Mutating an antibody against a FeoA-like protein

The target was the ferrous iron transporter FeoA-like domain-containing protein from Blastopirellula, possibly a single domain of it.

Target sequence: MMPLDMLPIGQSAEIAEVLGDQNDVKRLAEMGLSAGVVVQVVQQGSPCIVRVAGSTLCFRECDHLQIFVQPVASVA

Starting antibody Fv, with the heavy and light chains each numbered sequentially: VH: EVQLQQSGAELVRPGALVKLSCKASGFTITDSAIHWVKQRPEQGLELIGWINSALGITIYDPKFQDKASITADTSSNTAYLQLSSLTSEDTAVYYCAREGEDLNFYWGQGTTLTVSS VL: DIKMTQSPSSMSASLGESVTITCKASRDEDSLVSWYQQKPWKSPKTLIYYVSSLADGVPSRFSGSGSGQDYSLTISSLESDDTATYYCLQLLDGEYTFGSGTKLELK

Predicted structure:
């Protein structure tokens, strides 16, 4: 499990945890960023741009949030 | 091939409700966000909102939150736009569009809605 | 709140000329910008995505550039088939915002 901001551009991972103020966590979940969701990094920094289940989303990492990810299971 | 087939033209009265459809082929609607876009005669494109049915998320532009309802039926691979309390301002062509990778959009052919008394 | 200011709203140009269409974002931050062509009675068609990447099947005489608030679409060596309305689209904070459009007519 690692911070999302350390994931290389183009890499995909599954969101394991979203930590922060309750309102910020709710805002991200309303945009589709919640535990169990696979994200792919398009751009790191400010803003961070990711793809989520075919949608492109952006957000600022300094918005009182810590997003942790884990490897996506490989298809055999 | 990726295709979005939209329902046929509608002629409705003010105050009515209409439901427009957008059937996907060549992909599953859980693979991509589906966007709805309004274009009034001789006007530009306006985003109504979008749905990500894999996540169960629907996002609306604030101008359309009390006008539009976007849904999807994964068993029929179809997205829907419902418009309520219709007025002449709702007369427009309505497009659905699939968001591809890298923001490359695949557009349906459009549905003309005419609201007339 | 987020707005893309597109200019000009219309223009006329001759075959073989080069024209530039601009969109100005309301926020001074890099964003994802794409460009679309729409011919009368037709659905929009993607020309440029990720600011400068050419969509499949689009001639190389179309090019996109920009950063921060300022983005442009350039069409070199205009052909009669380029008569259309052109739109920019910005993604910012999960929201998509279209520019107002630029109608291009050939003389």
């Amino acid at each position: 499990m690692m911070p999302l901001d350390m994931l290389p551009i183009g890499q995909s991972a599954e969101i394991a945890e979203v930590l922060g103020d309750q309102n910020d966590v709710k805002r991200l979940a309303e945009m589709g960023l919640s535990a169990g969701v696979v994200v792919q990094v398009v751009q790191q920094g400010s803003p961070c741009i990711v793809r989520v289940a075919g949608s492109t989303l952006c957000f600022r990492e300094c918005d009182h949030l810590q997003i942790f990810v884990q490897p996506v299971a490989s298809v055999a | 091939e990726v295709q979005l087939q939209q329902s046929g033209a509608e002629l409705v009265r003010p105050g009515a409700l209409v439901k427009l459809s957008c059937k996907a082929s060549g992909f599953t609607i859980t693979d991509s966000a589906i966007h709805w876009v309004k274009q009034r005669p001789e006007q530009g494109l306006e985003l109504i909102g979008w749905i990500n049915s894999a996540l169960g998320i629907t996002i609306y532009d604030p101008k359309f939150q009390d006008k539009a309802s976007i849904t999807a039926d994964t068993s029929s691979n179809t997205a829907y736009l419902q418009l309520s309390s219709l007025t002449s301002e709702d007369t427009a062509v309505y497009y659905c569009a699939r968001e591809g990778e890298d923001l490359n959009f695949y557009w349906g052919q459009g549905t003309t809605l005419t609201v007339s008394s | 709140d987020i707005k893309m200011t597109q200019s000009p709203s219309s223009m006329s140009a001759s075959l073989g000329e080069s024209v530039t269409i601009t969109c100005k974002a309301s926020r001074d931050e890099d964003s994802l910008v794409s460009w679309y062509q729409q011919k009368p009675w037709k659905s929009p068609k993607t020309l440029i995505y990720y600011v400068s990447s050419l969509a499949d099947g689009v001639p190389s005489r179309f090019s996109g550039s920009g950063s921060g608030q300022d983005y442009s679409l350039t069409i070199s060596s205009l052909e009669s088939d380029d008569t259309a309305t052109y739109y920019c689209l910005q993604l910012l904070d999960g929201e998509y915002t279209f520019g107002s459009g630029t109608k291009l007519e050939l003389k």

Every structure and every effect on binding described here came from computation, with no experimental measurement behind it.

The first variant carried heavy S53P in CDR-H2, where the serine made no steady target contact. Predicted binding was unchanged, and the starting design was retained. Proline found no partner either, and the backbone hydrogen bond between heavy Ala33 and target Gly54 disappeared without evident cost.

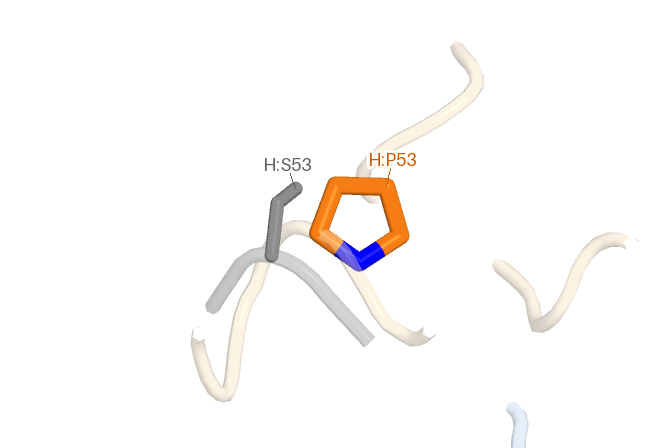
Heavy S53P, with the old side chain gray and the new one orange; target residues, blue in these close-ups, are too distant to appear here. Only one of the repeated predictions is pictured each time, with dashes for its possible hydrogen bonds; only those that persist from model to model count as bonds in the text.

Light V51I and S53K in CDR-L2 were combined with light Y96M in CDR-L3. Of the original residues, only Tyr96 reached the target, grazing its Thr56. The variant was predicted to bind about as well as the start and was set aside. None of the replacements made steady contact, suggesting that these positions contributed little.

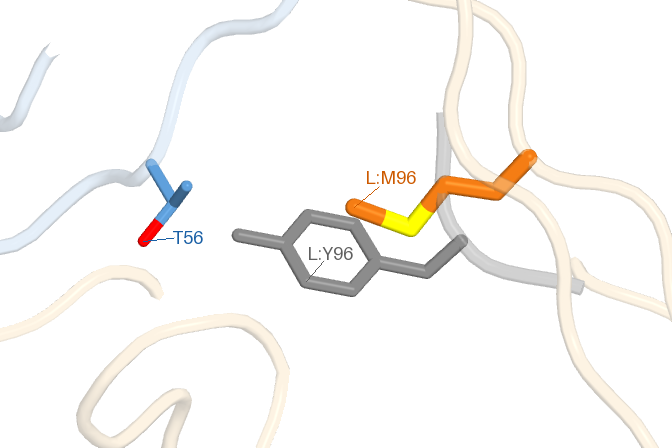
Light Y96M beside target Thr56.

Heavy A33V and N52P came with light D30E. Heavy Ala33, in CDR-H1, bonded backbone to backbone with target Gly54 and rested against target Ser55. Heavy Asn52, in CDR-H2, hydrogen-bonded to that serine and to the backbone of target Val52 and Ala53, while light Asp30, in CDR-L1, brushed target Pro47. Predicted binding was greatly reduced, and the complex could not be modelled reliably. Proline cannot reproduce asparagine's side-chain hydrogen bonds, a plausible cause, although the mutations were not separated.

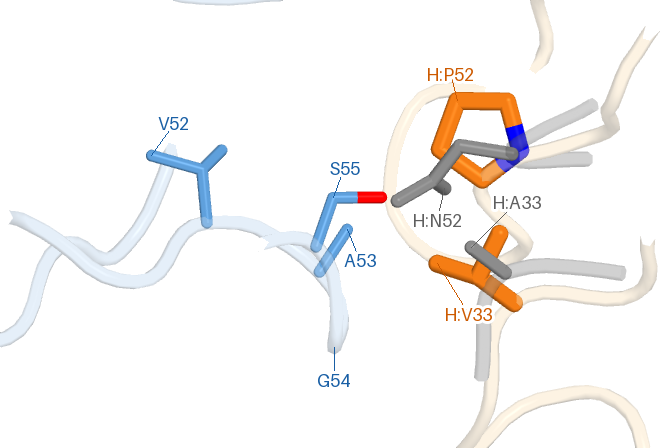
Heavy N52P and A33V with target Val52, Ala53, Gly54 and Ser55.

Heavy I57L altered a CDR-H2 isoleucine lying against the target helix at Glu30 and Met31. This left predicted binding unchanged, and the mutation was not kept. Leucine still met target Met31. Elsewhere, light Asp93 gained a salt bridge to target Arg27 and heavy Trp50 lost contact with target Leu57. Either hydrophobic isomer apparently suited the methionine.

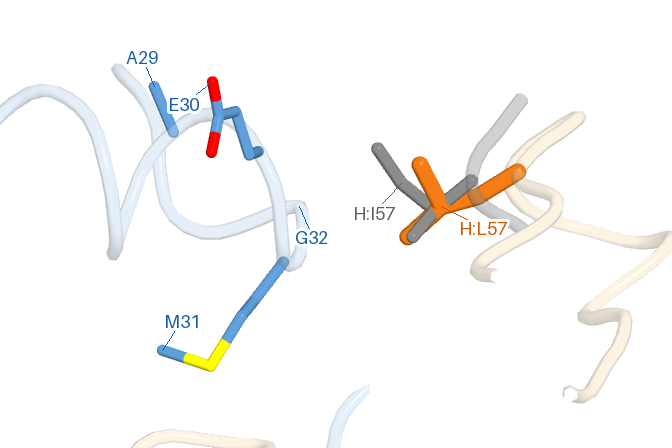
Heavy I57L near target Glu30 and Met31.

Heavy I29V shortened a CDR-H1 residue with no steady target contact. Predicted binding stayed level, so the start remained the best design so far. Valine was also out of reach, and removing a carbon there probably left the binding surface intact.

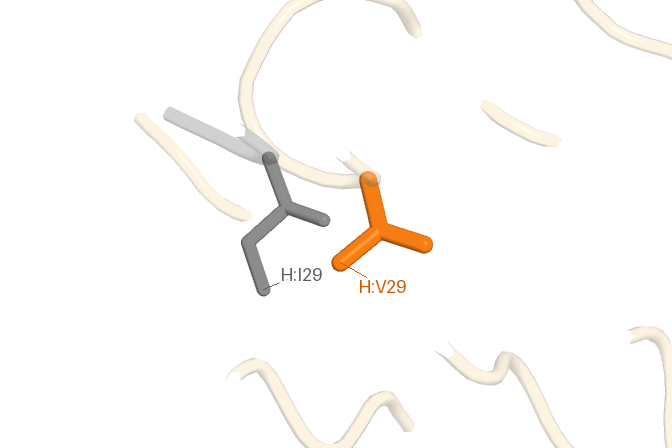
Heavy I29V, with no target residue near enough to draw.

Heavy I57L returned alongside heavy L55M. In CDR-H2, Leu55 covered target Val37, Val52 and Ala53, while Ile57 met target Glu30 and Met31. The pair made no appreciable difference to predicted binding and was dropped. Methionine exchanged target Val37 for Gly32, leucine only skimmed target residues 30 to 32, and the salt bridge from light Asp93 to target Arg27 reappeared. This largely nonpolar patch seemed to accept different hydrophobic shapes.

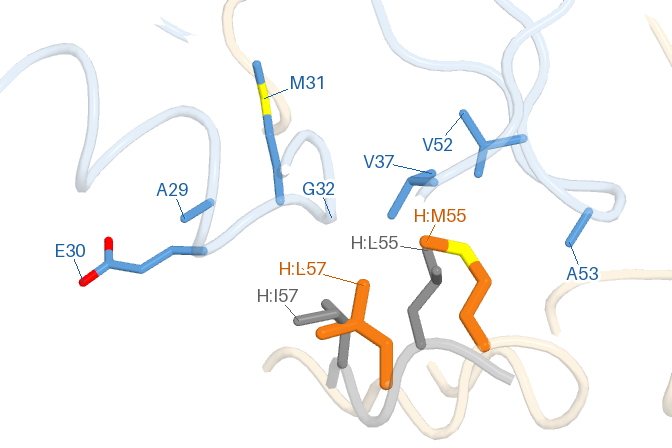
Heavy L55M and I57L with target Met31, Gly32, Val37, Val52 and Ala53.

Another variant joined heavy E99N and L103M in CDR-H3 with light Y50K in CDR-L2. Heavy Glu99 formed a salt bridge with target Arg51, lay against target Ser55, and hydrogen-bonded to the side chain and backbone of target Thr56. Heavy Leu103 and light Tyr50 only grazed target Thr56 and Val42, respectively. The variant was predicted to bind worse and yielded no dependable binding geometry. Losing the negative charge opposite the arginine may have mattered, as may placing a lysine near a nonpolar valine.

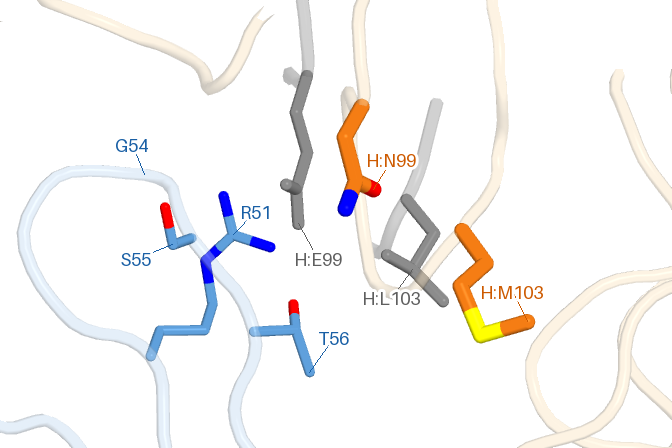
Heavy E99N and L103M near target Arg51, Ser55 and Thr56.

Heavy L55I and light Y50F changed the leucine over target Val37, Val52 and Ala53 and the tyrosine just reaching target Val42. Predicted binding was unchanged, and neither was retained. Isoleucine held only target Val52, while phenylalanine settled against target Val42 and Ile49. The bond from heavy Ala33 to target Gly54 and the salt bridge from heavy Glu99 to target Arg51 were lost. New packing may have offset these losses; evidently the salt bridge was not indispensable.

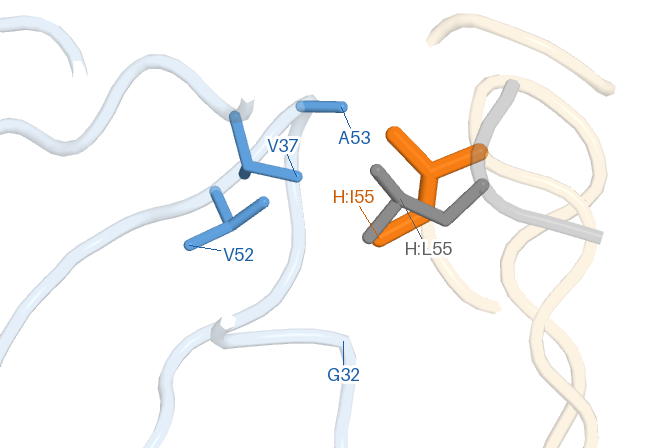
Heavy L55I with target Val37, Val52 and Ala53.

Light E29Y replaced a CDR-L1 glutamate that formed a salt bridge with target Arg60. With predicted binding about the same, the start stayed in place. Tyrosine lay against the arginine instead. Aromatic rings can interact favorably with arginine, which may have compensated for the missing charge.

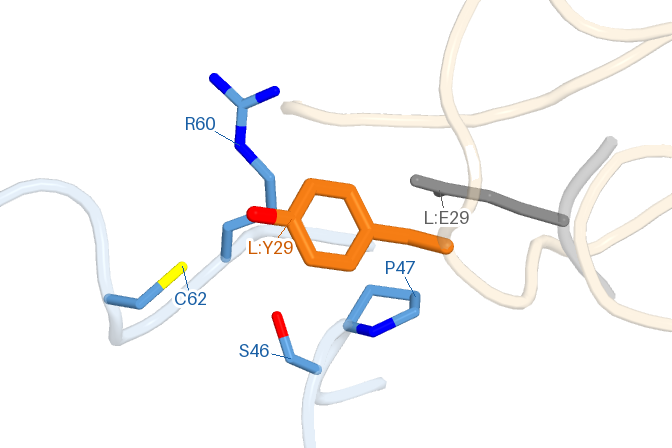
Light E29Y beside target Arg60.

Heavy S32N and A33L enlarged neighboring CDR-H1 residues. Ser32 lightly touched target Ala53 and Gly54, and Ala33 sat against target Ser55 with its backbone bonded to target Gly54. Predicted binding was reduced, and the antibody's placement became uncertain. Such close backbone approach probably left little room for larger side chains.

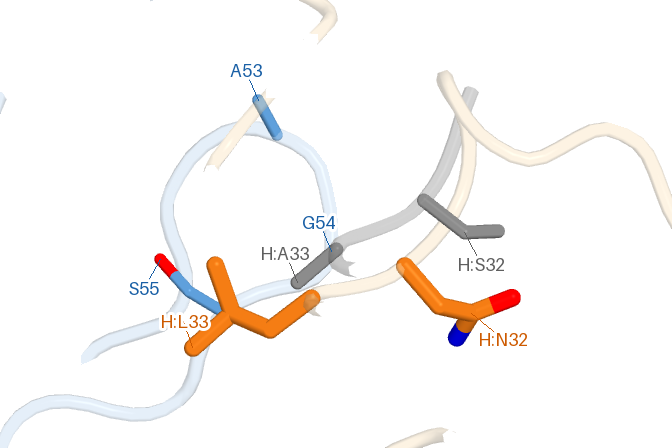
Heavy A33L and S32N facing target Ala53, Gly54 and Ser55.

Heavy L103I changed the CDR-H3 leucine at the edge of target Thr56. It was predicted to bind no better or worse and was not adopted. Isoleucine made fuller contact with the threonine, apparently too small a gain to matter.

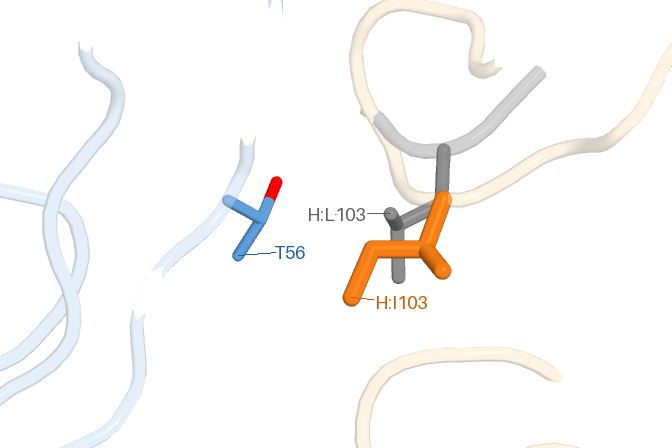
Heavy L103I beside target Thr56.

Heavy N52M and E99H replaced the asparagine bonded to target Val52, Ala53 and Ser55 and the glutamate engaging target Arg51, Ser55 and Thr56. The design was predicted to bind worse, with no trustworthy model of the complex. Methionine lacks asparagine's amide and histidine lacks glutamate's negative charge, so either could have disrupted the polar network.

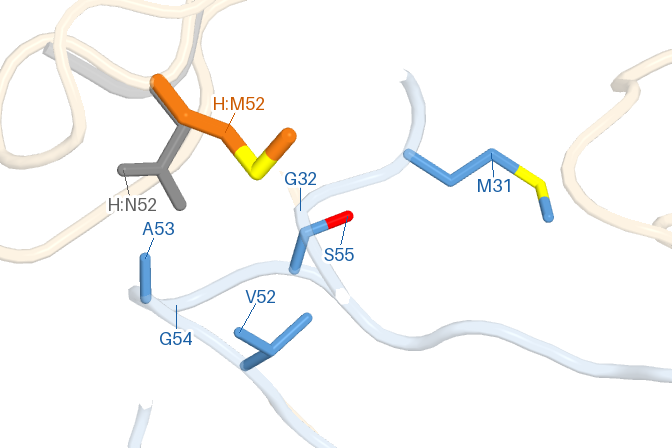
Heavy N52M near target Val52, Ala53 and Ser55.

Heavy N52W was paired with heavy L103S, changing the same hydrogen-bonding asparagine and the leucine that brushed target Thr56. Predicted binding fell, and the new contacts could not be assigned reliably. Tryptophan was probably too bulky to substitute at this loop. Every variant lacking heavy Asn52 had fared worse, although each also carried another mutation.

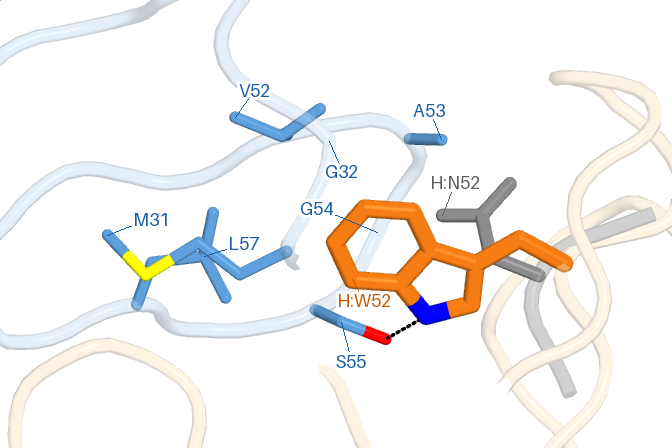
Heavy N52W with target Val52, Ala53, Gly54 and Ser55.

Light S31G in CDR-L1 accompanied light D93Y in CDR-L3. Ser31 had no steady partner, and Asp93 only skimmed target Met31 and Cys58. Predicted binding was improved, making this the best design so far. Tyrosine lay against target Arg27 and Phe59 and formed a backbone hydrogen bond with target Cys58. Glycine lightly touched target Pro47 and Cys58, while heavy Trp50 lost contact with target Leu57. Aromatic packing and backbone pairing along the target strand offered a likely explanation, though glycine may also have helped its loop fit.

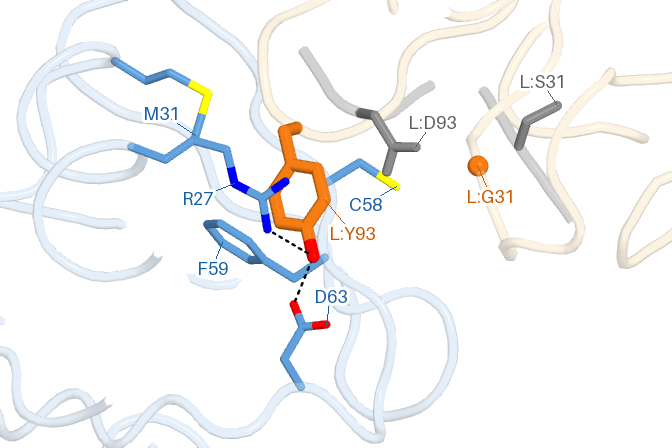
Light D93Y and S31G with target Arg27, Met31, Cys58 and Phe59.

On that background, light D30Y replaced a CDR-L1 aspartate that now hydrogen-bonded to target Ser46 and rested on target Pro47. The variant was predicted to bind better and became the best design so far. Tyrosine gave up those interactions and only brushed target Arg60, so the contacts did not explain the gain.

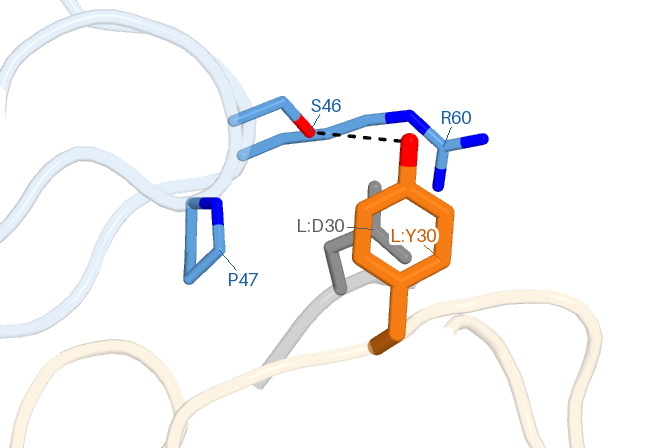
Light D30Y near target Ser46, Pro47 and Arg60.

Heavy I57P was then combined with light E29D and L32F. Heavy Ile57 lay against target Met31; in CDR-L1, Glu29 just reached target Arg60 and Leu32 rested on target Ile49. Predicted binding dropped sharply, and the variant was discarded. Yet proline still met target Met31, aspartate formed a salt bridge with target Arg60, and phenylalanine touched target Ile49, Thr56 and Cys58. Crowding by the ring or backbone strain from proline was possible, but the contacts revealed no clear cause.

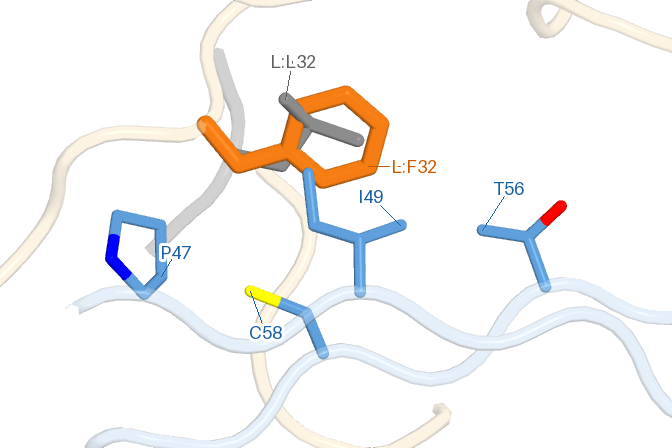
Light L32F with target Ile49, Thr56 and Cys58.

Heavy I57V and D102I were tried with light E29F. Heavy Ile57 touched target Met31, heavy Asp102 in CDR-H3 had no steady contact, and light Glu29 grazed target Arg60. Predicted binding was improved, and all three were carried forward. Valine and phenylalanine kept their predecessors' contacts, while isoleucine nestled against target Val42, Arg51 and Thr56, and light Tyr50 gained a hydrogen bond to target Gln43. Heavy Glu99 lost its contact with target Ser55 and its bond to the target Thr56 backbone, and heavy Glu101 left target Arg51. The new hydrophobic cover over the target strands plausibly outweighed these losses, though no mutation was tested alone.

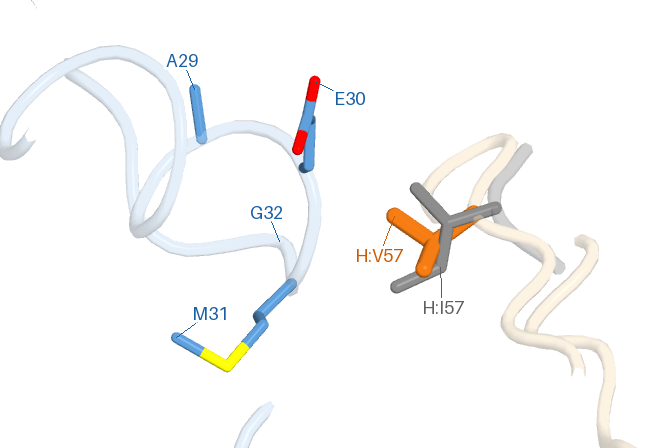
Heavy I57V near target Glu30 and Met31.

Heavy A33V and G100L came with light Y93N. Heavy Ala33 engaged target Gly54 and Ser55, the backbone of heavy Gly100 in CDR-H3 bonded to target Arg51, and light Tyr93 bonded to target Cys58 and lay against target Phe59. This variant was predicted to bind far worse and was rejected. Valine touched the same residues without the backbone bond, leucine made no steady contact, and asparagine kept its backbone bond but lost the phenylalanine contact. Added bulk in tight places and the missing aromatic ring could each have contributed.

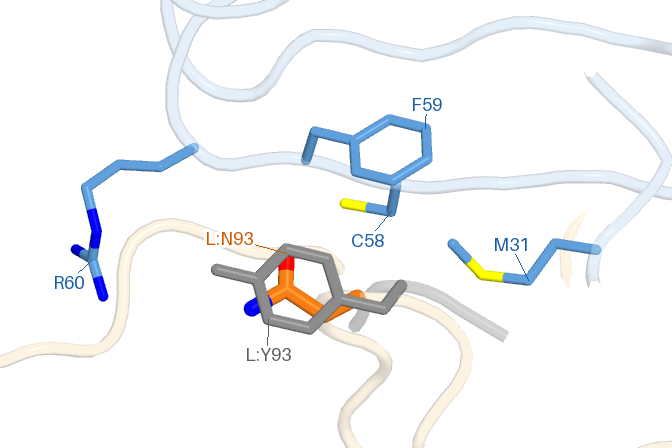
Light Y93N with target Cys58 and Phe59.

The best design overall carried heavy I57V and D102I with light E29F, D30Y, S31G and D93Y. It was predicted to bind far better than the start, with a confidently modelled interface.

Final sequence: VH: EVQLQQSGAELVRPGALVKLSCKASGFTITDSAIHWVKQRPEQGLELIGWINSALGVTIYDPKFQDKASITADTSSNTAYLQLSSLTSEDTAVYYCAREGEILNFYWGQGTTLTVSS VL: DIKMTQSPSSMSASLGESVTITCKASRDFYGLVSWYQQKPWKSPKTLIYYVSSLADGVPSRFSGSGSGQDYSLTISSLESDDTATYYCLQLLYGEYTFGSGTKLELK

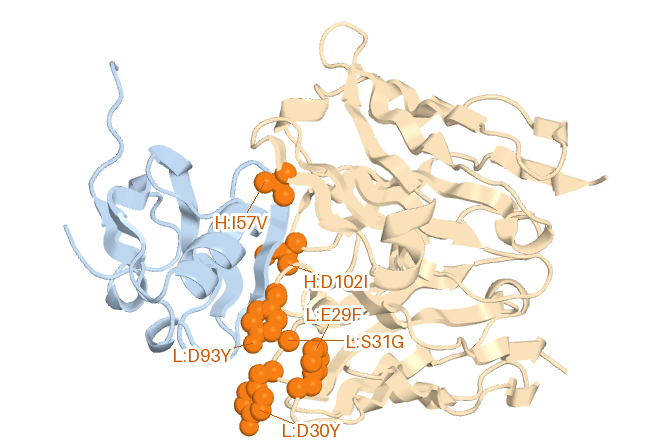
The final complex, with the target pale blue, the antibody pale orange and the side chains that differ from the start as orange spheres.

The predictions favored a polar core along target Arg51 to Thr56: small residues at heavy 33 and 100 for backbone hydrogen bonds, asparagine at heavy 52, and glutamate at heavy 99. Around it, they favored hydrophobic cover, with heavy Trp50 on target Ser55 and Leu57, heavy Leu55 on target Val37 and Val52, heavy Val57 on target Met31, and heavy Ile102 over target Val42, Arg51 and Thr56. The light chain supplied Leu32 and Tyr50 at target Ile49, Leu91 along target Thr56 to Cys58, and an aromatic residue at 93 against target Phe59. Tyrosine was preferred to aspartate at light 30, and light 29 needed no negative charge opposite target Arg60. The changes to avoid, judged only from combined mutations, were enlarging heavy 33 or 100, replacing heavy Asn52 or Glu99, removing the ring at light 93, and possibly introducing proline at heavy 57 or phenylalanine at light 32.